The target is a periplasmic heavy metal sensor from Caldithrix sp.

Target sequence: MRISNSVLKHTGLCCTIILFTLVGTILGQPRRRTLPDSSEIGVMVDTLAANLTLSDSVKSKVNRVYFASFTELKKELGGNRDDFRAMRNIRREITEKREKDTMALLNDKQKKAFTKIIEKRHNQMRERMKERRRQF

Starting minibinder sequence: EDVELSASLMRAFPRLAETASSLKRALKRASSKGDKKKKKKIKKEILKALDRMDDIYEILYGN

The predicted pose of the binder on its target:
């Protein structure tokens, strides 16, 4: 039974984290890791390649842009744990550079589609922040 | 290191949410007493907590 209490405690924490990860994106409460691992970065690029109909050559170049970007983000966020505004600015700058470098690899049709993906993501984030503020 | 950073941000977010909720309750009390100076101060603290939560949200979710 003591193992049961310890397992329940860890199981409860894991369930809370999983629930916030799955539900947080819907309800606007973040419970996800800030930095994707190698597998997650690969899924991001695979999804983007499918949505933009990227050739294998362009997909490979986008993959390099994405891995380099998240490597830089990991390095830059390590020193600013208590300055949330500075950390947000760093993440924003690195994301904007990644989007610019990706955009440069795309043809005109793909650029338009990528712009819509970026706009949709920004609008979703803005709406979630608005929703949270309404609750207060 | 990545785990520690993410855990720290994940802990700070609900803590700020609870701070904002507590301040909202204090704002209700100050409003019922008609204390304009205290209302203004509490509103400022609520906005500060919300701004910090927005910053954390963008750090965590801004892929």
């Amino acid at each position: 039974m003591r193992i049961s209490n310890s397992v329940l405690k860890h199981t409860g924490l894991c369930c809370t984290i999983i629930l916030f990860t799955l539900v947080g994106t819907i309800l606007g409460q973040p419970r996800r890791r800030t930095l994707p691992d190698s597998s997650e970065i690969g899924v991001m690029v695979d999804t983007l390649a499918a949505n933009l109909t990227l050739s294998d050559s362009v997909k490979s170049k986008v993959n390099r842009v994405y891995f380099a970007s998240f490597t830089e983000l990991k390095k830059e966020l390590g020193g600013n744990r208590d300055d949330f505004r500075a950390m947000r600015n760093i993440r924003r700058e690195i994301t904007e550079k990644r989007e610019k470098d990706t955009m440069a690899l795309l043809n005109d049709k793909q650029k338009k589609a990528f712009t819509k993906i970026i706009e949709k993501r920004h609008n979703q984030m803005r709406e979630r922040m608005k929703e949270r503020r309404r609750q207060f | 290191e990545d785990v520690e950073l993410s855990a720290s941000l994940m802990r700070a977010f609900p803590r700020l949410a609870e701070t904002a909720s507590s301040l909202k309750r204090a704002l209700k009390r100050a409003s019922s007493k008609g204390d304009k100076k205290k209302k203004k101060k509490i509103k400022k603290e609520i906005l500060k907590a919300l701004d910090r939560m927005d910053d954390i949200y963008e750090i965590l979710y801004g892929n």

All structures and binding outcomes described here come from computation rather than measurement.

## Mutant 1

With E1→S/D2→M/L5→I, predicted affinity rises above that of the starting design. Binder D2 forms a salt bridge with target K74, whereas M2 lies against target L35, F70, L73 and K74. Binder I5 keeps target L77 and exchanges M87 for L35, while position 1 stays peripheral. Covering this largely nonpolar patch plausibly outweighs the lost bridge, although no change is isolated. This mutant becomes the current lead.

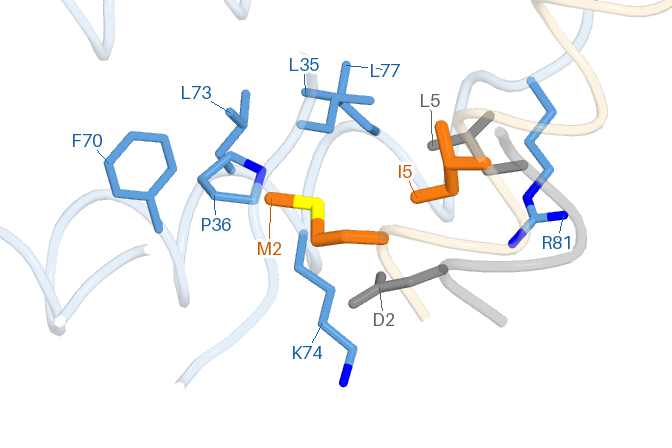
D2→M and L5→I near target L35, F70, L73, K74 and L77, with the old binder laid onto the new pose (old side chains gray, new ones orange, target residues blue). Dashes in these pictures mark polar contacts in a single prediction; the description keeps to bonds found in a majority of the models.

## Mutant 2

For I59→F, predicted binding drops sharply. In the current lead, I59 sits among target F84, M87 and R88, and its backbone hydrogen-bonds to target R91. The mutant cannot be placed reliably, which suggests that an aromatic ring is too large for this site.

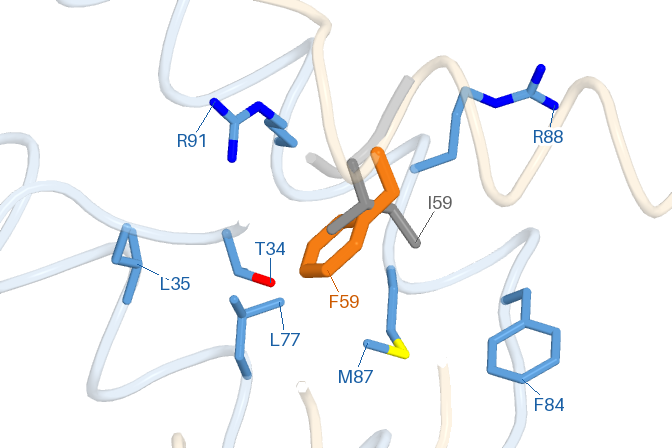
I59→F with target F84, M87, R88 and R91.

## Mutant 3

Against the target, D55→N/I59→F/G62→A is expected to perform far worse than the current lead. Binder N55 lacks the charge that pairs D55 with target R85 and R88, and alanine restricts a binder loop whose backbone bonds to target R91. No dependable complex emerges, but I59→F does that alone, so the other changes cannot be judged.

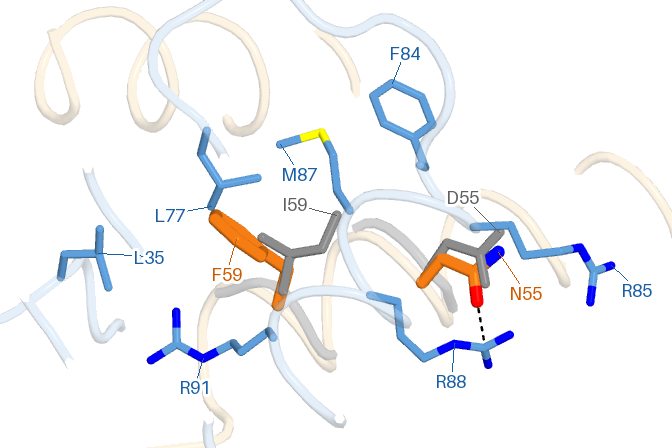
I59→F and D55→N with target F84, R85, M87 and R88.

## Mutant 4

By the model's reckoning, L9→M/D54→W/E58→T is a far weaker binder than the current lead. The changes remove the salt bridges from binder D54 to target R132 and R133 and from binder E58 to target R88 and R92. They also replace L9, which rests on target F84 and M87. Losing acids beside so many arginines is a likely cause, but the mutant's binding mode is unresolved.

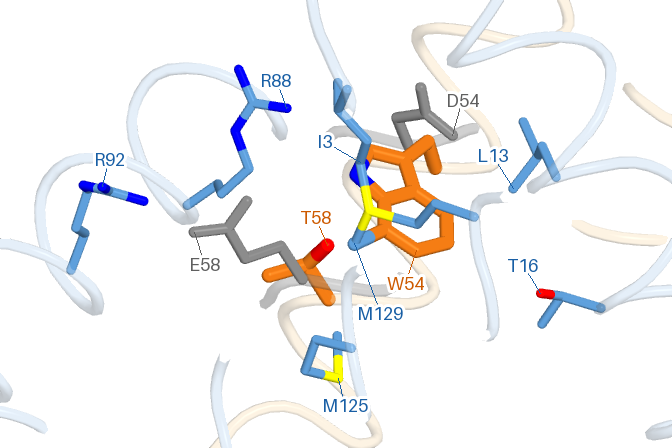
D54→W and E58→T with target R88, R92, M125 and M129.

## Mutant 5

The computed affinity of D54→E/I56→W/G62→Q sinks far below that of the current lead. Binder position 54 keeps its charge, but tryptophan adds bulk where I56 meets target F84, and glutamine removes glycine's flexibility near target R91. Without a trustworthy structure, crowding is only one possible explanation.

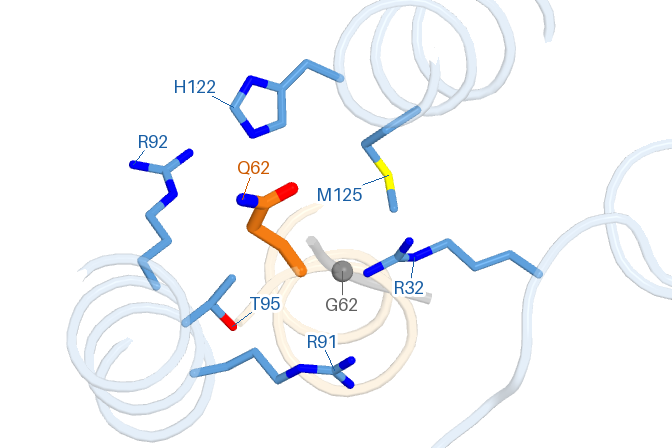
G62→Q near target R91, R92 and T95, with the mutant laid onto the earlier design's pose.

## Mutant 6

With F13→W/I59→W/G62→Y, modelled binding falls steeply. Larger aromatics replace binder residues that contact target R132, the F84/M87/R88 patch and R91, respectively, and the resulting arrangement is uncertain. The outcome fits a size limit at binder position 59, though all three changes may contribute.

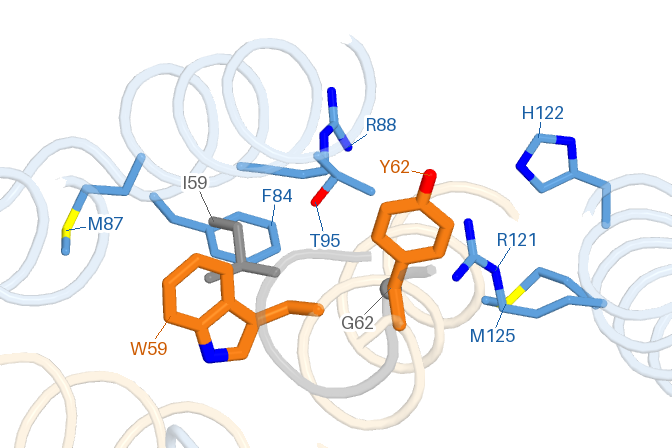
I59→W and G62→Y with target F84, M87, R88 and H122.

## Mutant 7

Y61→I is predicted to perform on par with the current lead. Binder Y61 only grazes target R32, R33, T34, R91 and M125. The isoleucine brushes R32 alone, while binder E58 gains contact with target M125. The ring appears dispensable here, but the change is not kept.

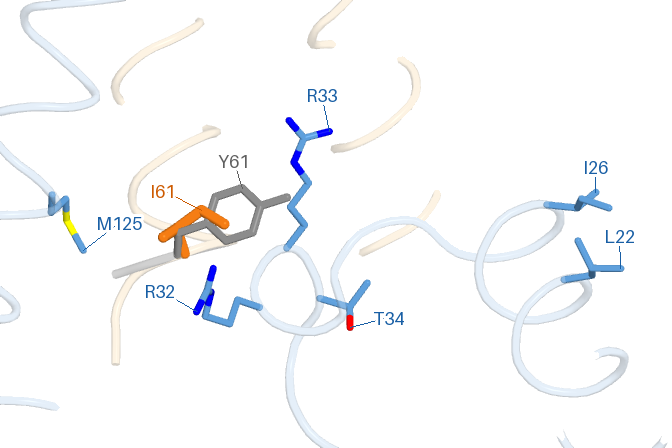
Y61→I with target R32, R33, T34 and M125.

## Mutant 8

The model rates F13→Y a stronger binder than the current lead. Binder F13 already lies against target R132, and tyrosine preserves that contact while adding a hydrogen bond to the same arginine. The hydroxyl is the only chemical difference, so this bond probably explains the gain. The change is carried forward.

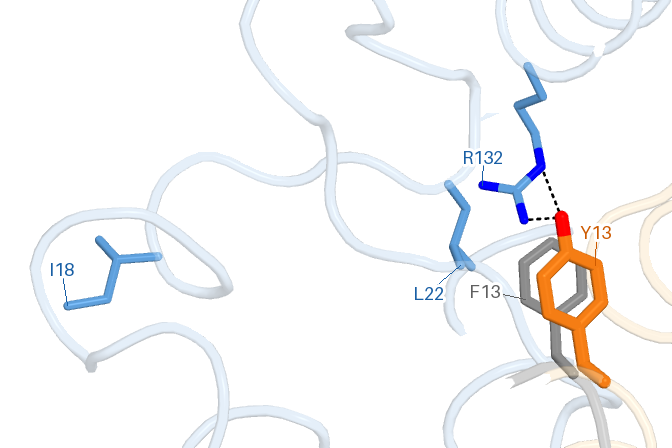
F13→Y with target I18, L22 and R132.

## Mutant 9

The predicted affinity of L60→Q falls below that of the current lead. Binder L60 lightly touches target T34, L35 and R91, whereas Q60 settles against target R32. Binder M2 gains target T34 and L77, but M2, I5 and L9 lose target L73, L35 and M87, respectively. A polar side chain here may unsettle the nearby hydrophobic packing.

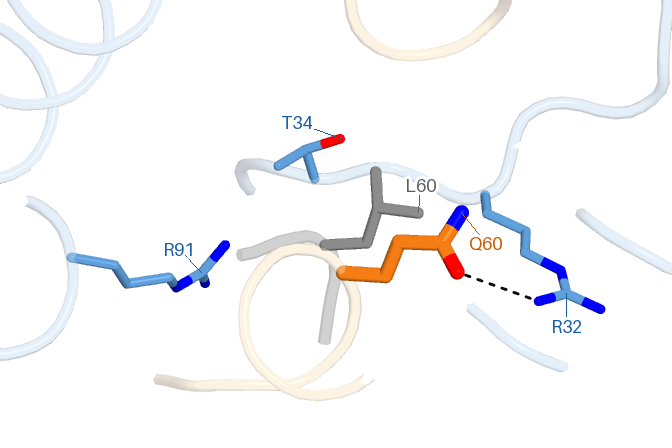
L60→Q with target R32, T34 and R91.

## Mutant 10

For M2→F/A17→R/R52→H, computed binding stays about the same. Binder F2 keeps target L35 but trades L73 and K74 for T34 and L77. Binder R17 reaches target F136, and H52 retains the contact with target F84. Binder I5 and L9 meanwhile lose some packing, so gains and losses may cancel. The current lead is unchanged.

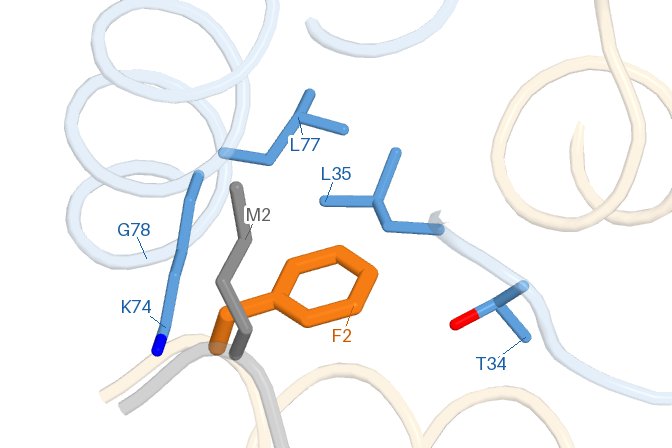
M2→F near target T34, L35, K74 and L77, with the old binder laid onto the new pose.

## Mutant 11

Against the target, S6→A is expected to roughly match the current lead. Binder S6 only skims target T34 and L35, and alanine makes no persistent contact. Binder I5 also loses target L35 at no apparent cost. Position 6 seems to contribute little, and serine stays.

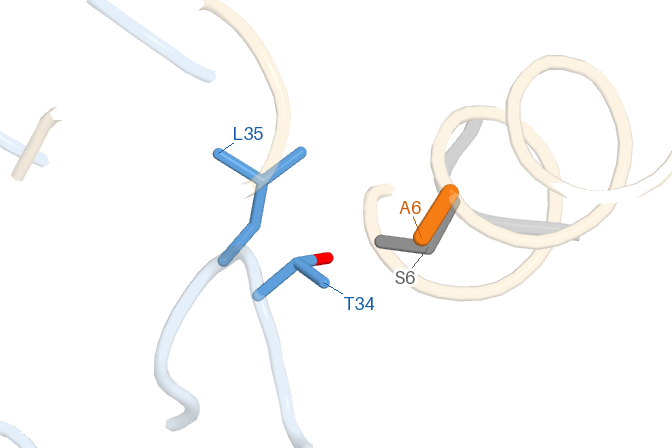
S6→A with target T34 and L35.

## Mutant 12

By the model's estimate, E58→K binds more weakly than the current lead. Binder E58 forms salt bridges with target R88 and R92. Lysine touches target R88 and M129, but loses both bridges and brings a positive charge close to R88. Replacing attraction with repulsion is the likely cause.

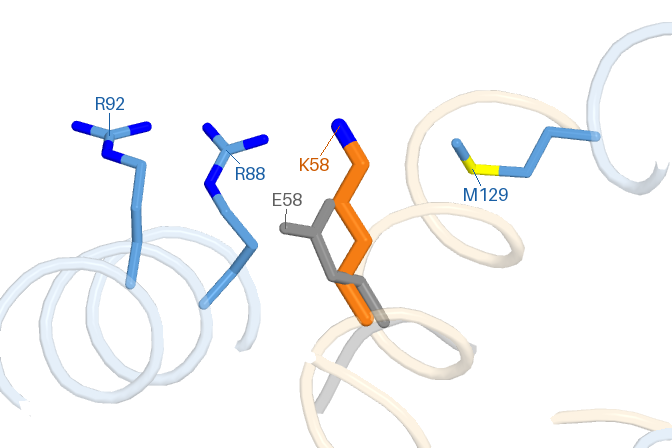
E58→K with target R88, R92 and M129.

## Mutant 13

With I56→W/I59→P/Y61→F, predicted affinity lies far below that of the current lead. In the lead, I56 and I59 both meet target F84, and Y61 now rests on target T34. Tryptophan may crowd the interface, and proline, lacking an amide hydrogen, may distort the binder's second helix. No reliable structure is available to test either idea.

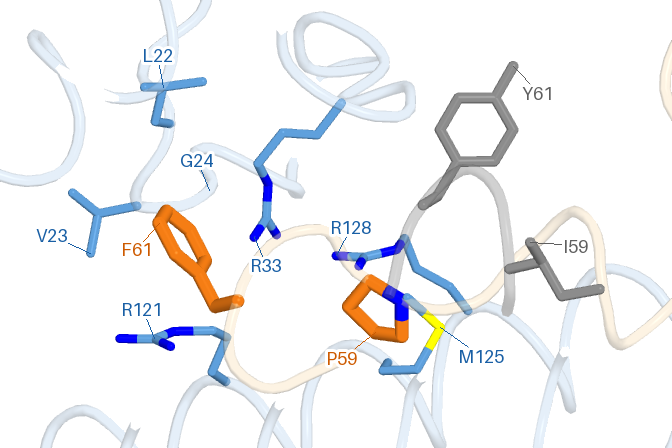
I59→P and Y61→F near target R33, R121, M125 and R128, with the mutant laid onto the earlier design's pose.

## Mutant 14

For S21→M/L50→E/L60→D, modelled binding declines greatly. Binder position 21 stays marginal, while E50 keeps target R133 but loses the leucine's contact with target F136. Binder D60 hydrogen-bonds to target T34, yet binder M2, I5 and L9 lose the same contacts as with L60→Q. New polar interactions apparently cannot make up for replacing two leucines with acids.

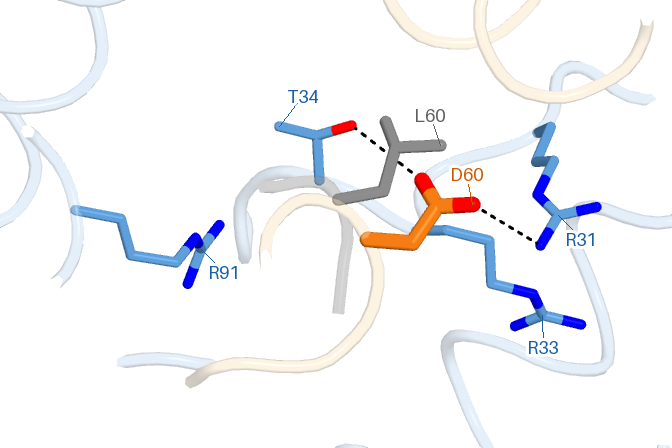
L60→D with target R31, R33, T34 and R91.

## Mutant 15

I56→F is predicted to perform far worse than the current lead. Phenylalanine still meets target F84, but the binder shifts. Its M10 and L16 gain target F20 and F84, while its M2, I5 and L9 lose target L73, L35 and M87. The ring seems to fit only by displacing the binder, in keeping with the poor results of both I56→W combinations.

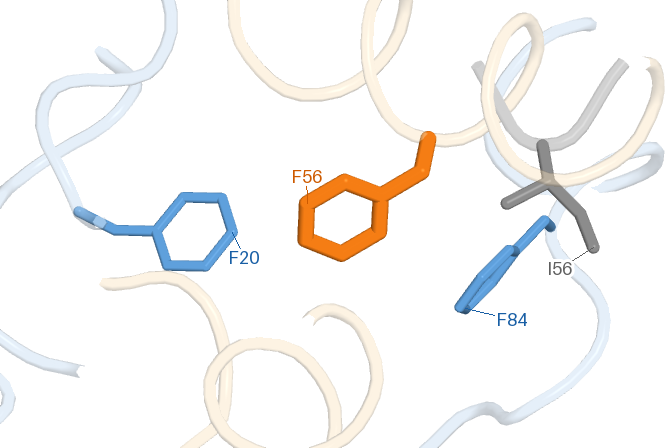
I56→F with target F20 and F84.

## Mutant 16

By the model's reckoning, V3→R/A12→S/Y57→L is a stronger binder than the current lead. Binder V3 has no lasting contact, whereas R3 forms a salt bridge with target D37. Binder S12 remains at the fringe of target F84. Binder L57 keeps target R128, M129 and R132, giving up M125 and a hydrogen bond to R128.

Elsewhere, the backbone of binder L60 gains a hydrogen bond to target T34, while binder D51 and D54 lose their bridges to target R133. The new charge pair may help, but its share is not isolated. All three changes are kept.

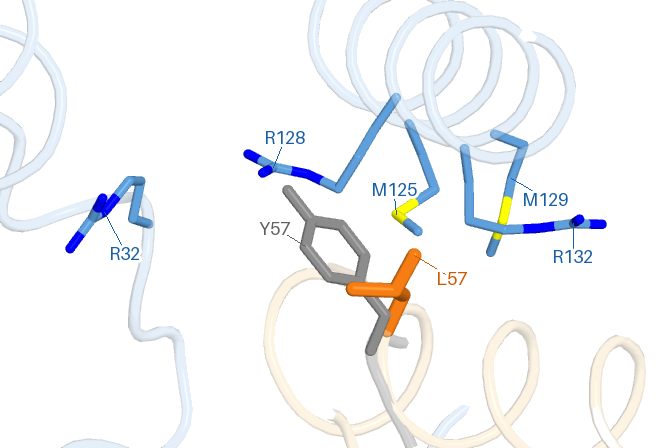
Y57→L with target M125, R128, M129 and R132.

## What the predictions favor

Mutant 16 is the best design overall and is predicted to bind far better than the start, through a confidently modelled interface. It carries E1→S/D2→M/V3→R/L5→I/A12→S/F13→Y/Y57→L.

Final sequence: SMREISASLMRSYPRLAETASSLKRALKRASSKGDKKKKKKIKKEILKALDRMDDILEILYGN

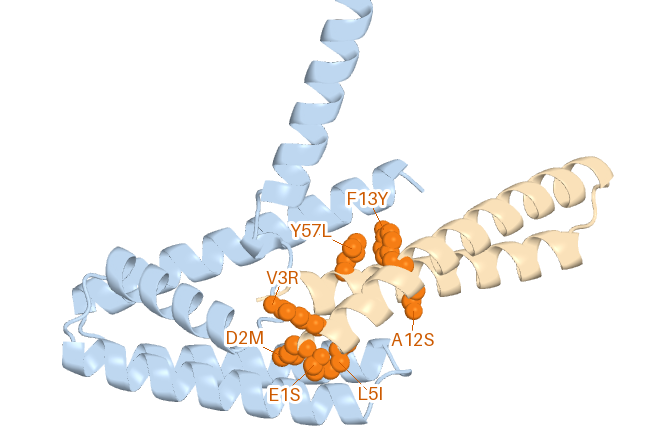
The final complex, with the target pale blue, the binder pale orange and side chains that differ from the start as orange spheres.

The predictions favor a compact aliphatic center, with binder L9, I56 and I59 gathered around target F84 and its neighbors. Beside it, acids at binder positions 54, 55 and 58 pair with target R132, R85, R88 and R92. Nonpolar residues at binder positions 2 and 5 cover target L35, L73 and L77, while binder L50 and M53 meet target F136. Tyrosine is preferred to phenylalanine at binder position 13, although its contact with target R132 is not evident in the final complex. Binder R3, opposite target D37, and L57 are supported only as part of a combination, as are M2 and I5.

The predictions disfavor aromatic bulk at binder positions 56 and 59, a positive charge at 58, and polar replacements for L60. Binder positions 6 and 61 tolerate the substitutions tried.